# A Minibinder Against an ArnR1-like Winged Helix-Turn-Helix Domain

The target is the ArnR1-like winged helix-turn-helix domain-containing protein, from Bacteria.

Target sequence: MPCISSDGSLSAAAKKVMAAMENPIALEAVSASSGLPLYQIRSSVRELVEAGLVAVLGDHYVITEEGRRKLAEQR

Starting binder, the first incumbent: SGEELEKRIKERVLRRLMRDLRGAFSEEIKAKIREYLRAGDEAKLKRYAEKQGDQDKQLILLLLEQFKKEVREALEEAAQ

Here is the predicted structure of the unmutated complex.
């Protein structure tokens, strides 16, 4: 199931991943804290980065301002 | 020249990092990062980061380390 539906809504997994990225974080740490398998997180993060909701800095990821806004409107 | 190559590599890396982080920093913070990294003034950037909130401080310091790493790697690759 995709992280972002055609109507722009976020999946539960996408919300968990984004909530873990308030500070810059490596994906292994997201996996450890969320309980989600790393392959699922990598797939989800790719979609979120392409949508501009998460930013990449080396091997660390952080939520963007747009990501915070979108997460807030879907809680 | 080697000095001109290094300057061009630094500018290319900086522009890419600022594009990748366009949604993660305010415009004021982005301007300061550009100013200090273009001047080569790592100490001023670190002092500036200490004045920010914890989230921005962590991201600025991580950006500084990533900038140094990517510039070093690009210079090493160019030397081959």
């Amino acid at each position: 199931m995709p992280c972002i539906s055609s109507d722009g809504s976020l999946s539960a997994a996408a919300k968990k991943v984004m909530a873990a990225m308030e500070n810059p974080i490596a994906l292994e740490a997201v996996s450890a804290s969320s309980g989600l398998p790393l392959y699922q997180i990598r797939s989800s993060v790719r979609e979120l980065v392409e949508a501009g909701l998460v930013a990449v800095l080396g091997d660390h990821y952080v939520i963007t301002e747009e990501g915070r806004r979108k997460l807030a409107e879907q809680r | 020249s080697g000095e001109e190559l290094e300057k061009r590599i630094k500018e290319r890396v900086l522009r890419r990092l600022m594009r990748d982080l366009r949604g993660a920093f305010s415009e004021e913070i982005k301007a300061k990062i550009r100013e200090y990294l273009r001047a080569g003034d790592e100490a001023k950037l670190k002092r500036y980061a200490e004045k920010q909130g914890d989230q921005d401080k962590q991201l600025i310091l991580l950006l500084l380390e990533q900038f140094k790493k990517e510039v070093r790697e690009a210079l090493e690759e160019a030397a081959q």

Every structure here is a computer model, and every binding outcome is a prediction scored from such models, not a measurement.

## 1. L62->A

Q: Binder residue L62 sits in helix 4. How should the L62->A variant be ranked against the incumbent in binding the target?

A: Below it: L62->A is predicted to bind worse, so the incumbent stays. L62 lies against target residues P24, L57 and H60. In the model, A62 keeps only slight contact with P24 and L57 and loses H60. The likely reason is size: alanine is too short to fill the space leucine occupied.

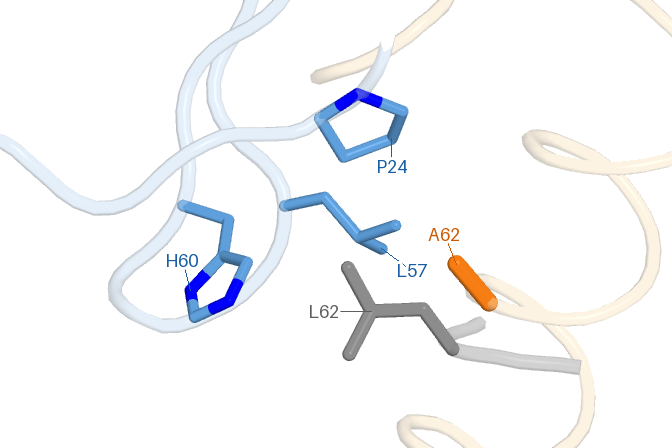
Close-up of L62->A, with the old side chain in gray, the new one in orange and target residues P24, L57 and H60 in blue. Dashes in these pictures mark polar contacts in a single prediction; some don't hold up in repeat predictions, and the text doesn't count them.

## 2. L21->R

Q: Binder residue L21 is in helix 1. Does the L21->R substitution enhance binding of the binder to the target?

A: No, L21->R is predicted to reduce binding by a large margin, and the incumbent stays. L21 rests on target residue L57, a contact between two greasy side chains. R21 has no reliably modelled position, so its new contacts can't be read. Putting a charge where leucine met leucine probably costs that contact.

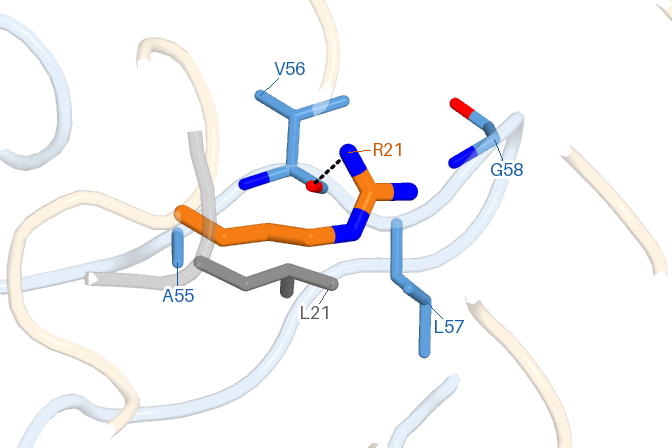
Close-up of L21->R, with target residues A55, V56, L57 and G58.

## 3. G23->L

Q: Binder residue G23 is in the loop after helix 1. If G23->L went into the binder, would the complex with the target be more or less stable?

A: Much less stable, by prediction, with G23->L; the incumbent is kept. G23 has no side chain, and its backbone hydrogen-bonds to the backbone of target residue E65. The variant's placement is too uncertain to show what replaces this. A bulky leucine may simply not fit where the two backbones come so close.

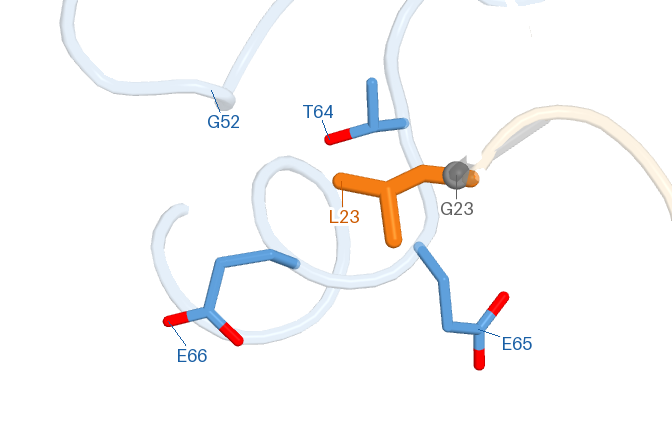
Close-up of G23->L, the variant laid onto the earlier design's pose, with target residues G52, T64, E65 and E66.

## 4. G23->N

Q: The same loop position of the binder now receives a smaller, polar side chain. Is the G23->N variant an improvement over the incumbent for binding the target?

A: No, G23->N is a predicted step backward, and the incumbent stays. The backbone hydrogen bond to target E65 disappears, while N23 forms a hydrogen bond to target E22. The binder also settles in a different pose. The new bond seems not to make up for the lost one, though the shift in pose clouds any single explanation.

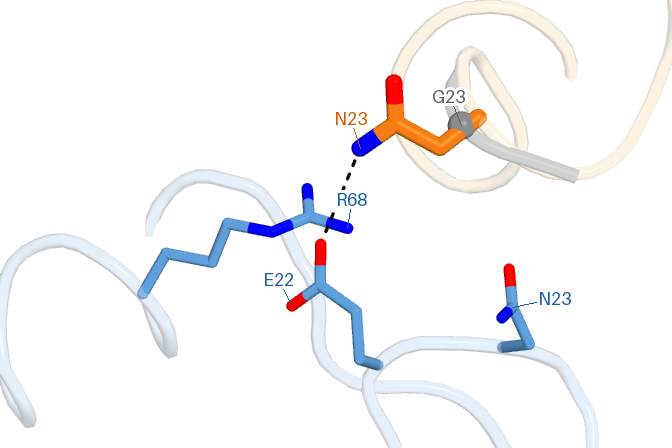
Close-up of G23->N, the old binder laid onto the new pose, with target residues E22, N23 and R68.

## 5. Q55->Y

Q: Binder residue Q55 is in helix 4. What consequence does Q55->Y have for the binding of the binder to the target?

A: Binding is predicted to become weaker with Q55->Y, so the incumbent remains. Q55 touches target E22 and hydrogen-bonds to it. Y55 turns to other partners, lying against target V62 and hydrogen-bonding to target R68. The contacts look like a fair exchange on paper, so they don't fully explain the loss; giving up E22 may be part of it.

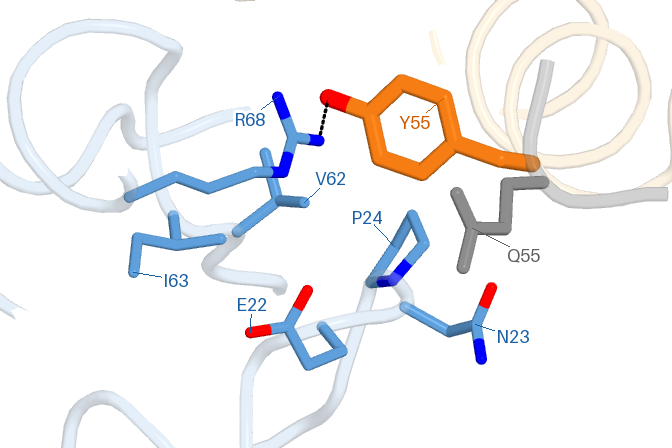
Close-up of Q55->Y, with target residues E22, N23, P24, V62, I63 and R68.

## 6. Q66->R

Q: Binder residue Q66 lies further along helix 4. State how the Q66->R substitution alters the interaction between the binder and the target.

A: The interaction is predicted to be diminished by Q66->R, and the incumbent stays. Q66 lies against target L57. R66 can't be placed dependably, so its contacts are unknown. One plausible reason is that arginine's charge suits a greasy neighbor like L57 less well than neutral glutamine does.

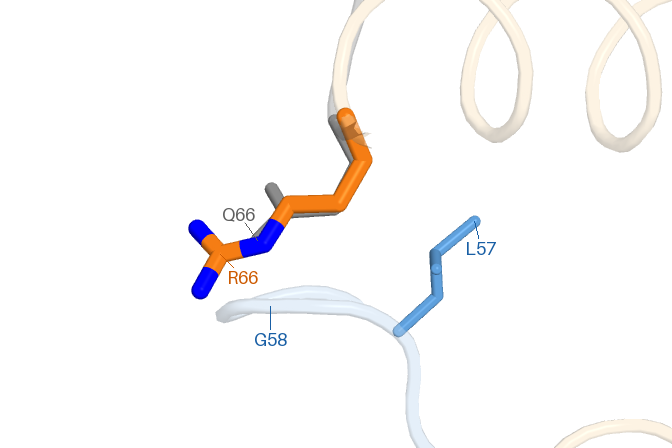
Close-up of Q66->R, with target residues L57 and G58.

## 7. L59->P

Q: Binder residue L59 is in the middle of helix 4. How should the L59->P variant be ranked against the incumbent in binding the target?

A: Far below it, by prediction: L59->P is not carried forward. L59 covers target residues P24 and V62. No trustworthy position emerges for P59. Proline fits poorly inside a helix, so the substitution probably disturbs the helix as well as removing leucine's bulk.

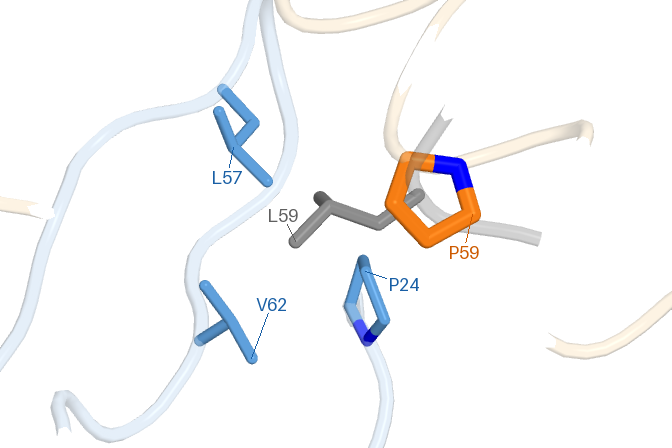
Close-up of L59->P, with target residues P24, L57 and V62.

## 8. D20->F

Q: Binder residue D20 is near the end of helix 1. Does the D20->F substitution enhance binding of the binder to the target?

A: No, D20->F is predicted to reduce binding greatly, and the incumbent stays. D20 makes only light contact with target A55 and V56. F20 might be expected to suit those greasy residues, but its position is not modelled reliably. Its much larger ring may crowd the spot; the contacts alone can't settle it.

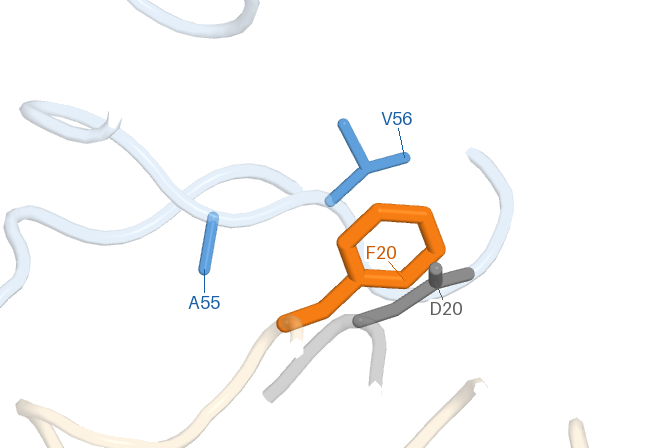
Close-up of D20->F, with target residues A55 and V56.

## 9. L17->I

Q: Binder residue L17 is one helical turn before L21 in helix 1. If L17->I went into the binder, would the complex with the target be more or less stable?

A: About equally stable, by prediction, with L17->I; the incumbent is kept. Both L17 and I17 touch target L57 only lightly. Leucine and isoleucine match in size and greasiness, which probably explains why so little changes.

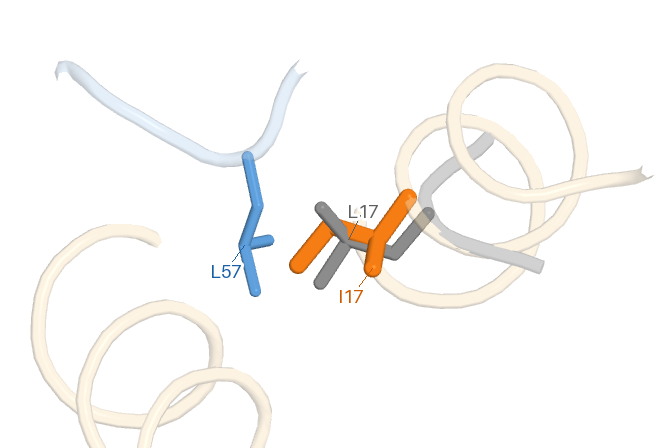
Close-up of L17->I, with target residue L57.

## 10. A24->E

Q: Binder residue A24 follows G23 in the loop. Is the A24->E variant an improvement over the incumbent for binding the target?

A: No, A24->E is a large predicted step backward, and the incumbent stays. A24 just grazes target V62. E24 has no dependable modelled position. A negative charge beside greasy V62 is a likely source of trouble.

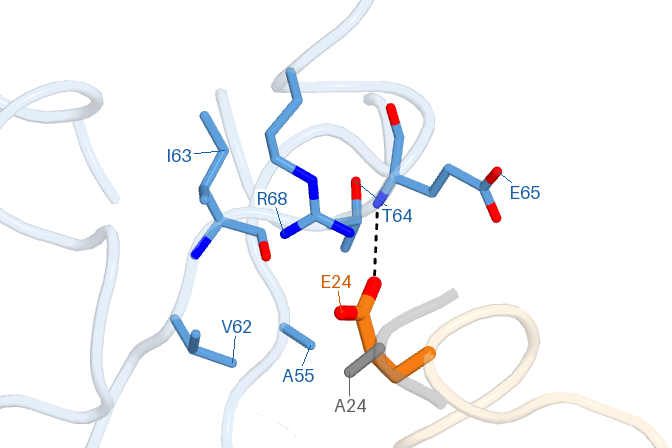
Close-up of A24->E, with target residues A55, V62, I63, T64, E65 and R68.

## 11. Q55->R

Q: Binder position 55 in helix 4 is tried again, this time with a long, positively charged side chain. What consequence does Q55->R have for the binding of the binder to the target?

A: Binding is predicted to become much stronger, and Q55->R becomes the new incumbent. R55 gives up Q55's contacts with target E22, lies against target N23 and hydrogen-bonds to the backbone of target I63. Elsewhere, binder Q58 now meets target P24 and binder L63 meets target L57. Arginine's reach may help, although it sits near target R68, whose like charge should count against it.

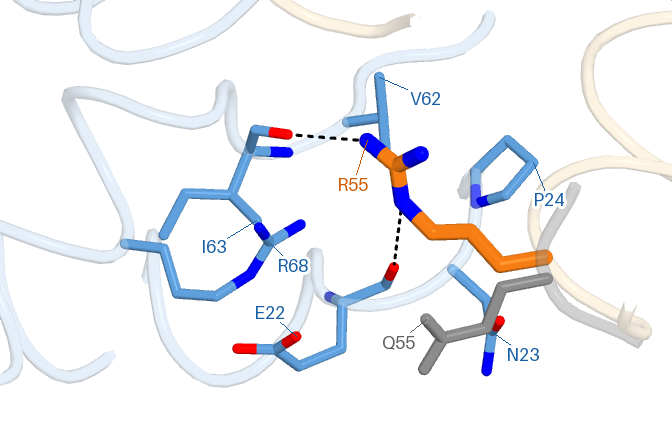
Close-up of Q55->R, with target residues E22, N23, P24, V62, I63 and R68.

## 12. G23->A

Q: In the incumbent carrying R55, binder loop residue G23 gains the smallest possible side chain. State how the G23->A substitution alters the interaction between the binder and the target.

A: The interaction is predicted to be strongly diminished by G23->A, so the incumbent stays. A23 rests on target T64, but the backbone hydrogen bond to target E65 is gone. Even one added methyl group seems to be too much for this close approach.

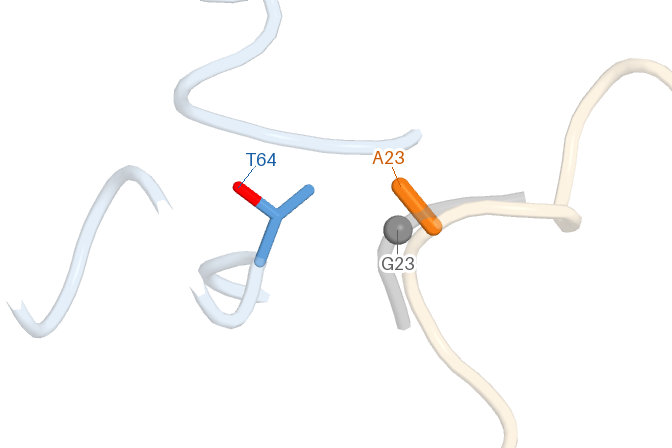
Close-up of G23->A, with target residue T64.

## 13. A31->E

Q: Binder residue A31 is in helix 2. How should the A31->E variant be ranked against the incumbent in binding the target?

A: About level with it, by prediction; A31->E is not adopted. Neither A31 nor E31 has a steady contact with the target, so the swap has little at the interface to change.

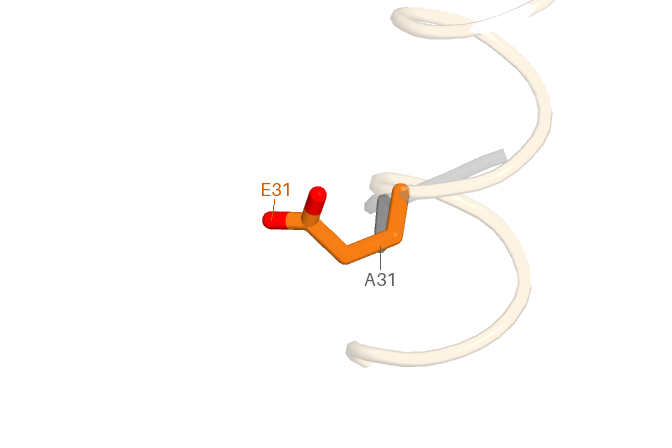
Close-up of A31->E, where no target residue is close enough to be drawn.

## 14. A24->V

Q: Binder loop position 24 returns, now with a somewhat larger greasy side chain. Does the A24->V substitution enhance binding of the binder to the target?

A: Yes, A24->V is predicted to enhance binding plainly, and it joins Q55->R in the new incumbent. A24 only brushes target A55 and V62, whereas V24 sits firmly against V62. Binder R55 loses its hydrogen bond to the backbone of target I63. The added greasy contact probably outweighs that loss.

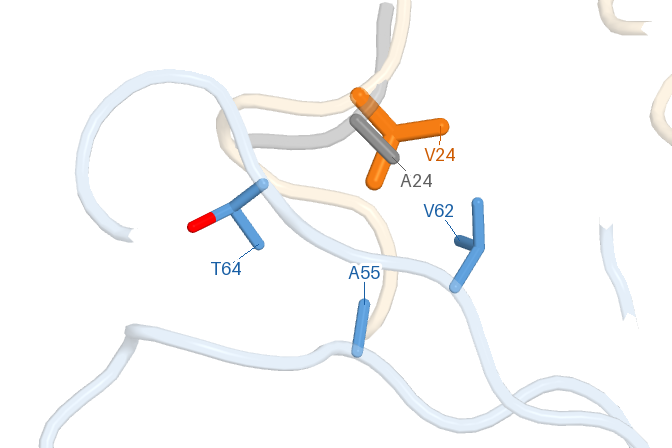
Close-up of A24->V, with target residues A55, V62 and T64.

## 15. L21->Y

Q: Binder position 21 in helix 1 now receives a large aromatic side chain. If L21->Y went into the binder, would the complex with the target be more or less stable?

A: Much less stable, by prediction, with L21->Y; the incumbent is kept. Yet Y21 touches target A55, V56 and L57 and hydrogen-bonds to the backbone of V56, and binder R55 regains its bond to the backbone of I63. Binder L63 does lose target L57. These contacts don't account for so large a drop.

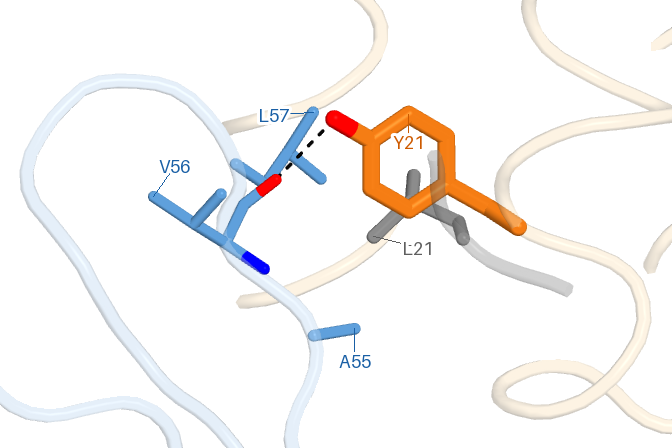
Close-up of L21->Y, with target residues A55, V56 and L57.

## 16. Q58->E

Q: Binder residue Q58 is in helix 4. Is the Q58->E variant an improvement over the incumbent for binding the target?

A: No, Q58->E is predicted to be about on par, and the incumbent stays. Q58 and E58 both lie against target P24. The two side chains are similar in size, and the added charge seems to matter little here.

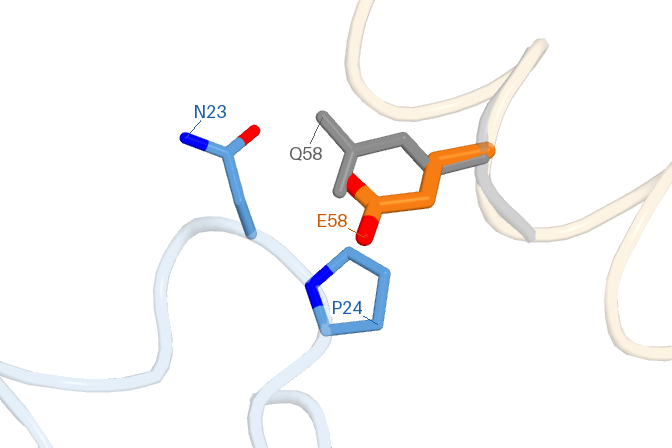
Close-up of Q58->E, with target residues N23 and P24.

## The final design

The best design overall is the start plus Q55->R and A24->V, and it is predicted to bind far better than the start.

Final binder: SGEELEKRIKERVLRRLMRDLRGVFSEEIKAKIREYLRAGDEAKLKRYAEKQGDRDKQLILLLLEQFKKEVREALEEAAQ

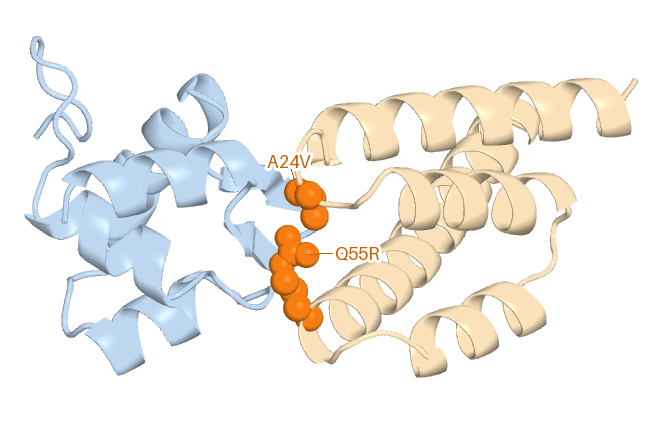
The whole final complex, target in pale blue and binder in pale orange, with the side chains that differ from the start as orange spheres.

## What this target wants from a binder

The predictions favor a greasy face on the binder. L59 and L62 in helix 4 cover target P24, with L59 also reaching V62 and L62 reaching L57 and H60; trimming L62 or putting proline at 59 is expected to cost binding. L21 in helix 1 meets target L57, and neither arginine nor tyrosine is a predicted substitute.

In the loop, position 23 wants glycine: leucine, asparagine and alanine all fare worse, and the backbone bond to target E65 is never seen with them. Next to it, position 24 favors a modest greasy side chain against target V62, and a negative charge is best avoided.

At position 55, arginine is predicted to beat glutamine, and tyrosine to fall short of it. Why is less certain, since arginine's modelled bonds shift between rounds and target R68 is close by. Position 66 favors glutamine over arginine beside target L57, while positions 17, 31 and 58 appear tolerant of the single swap tried at each.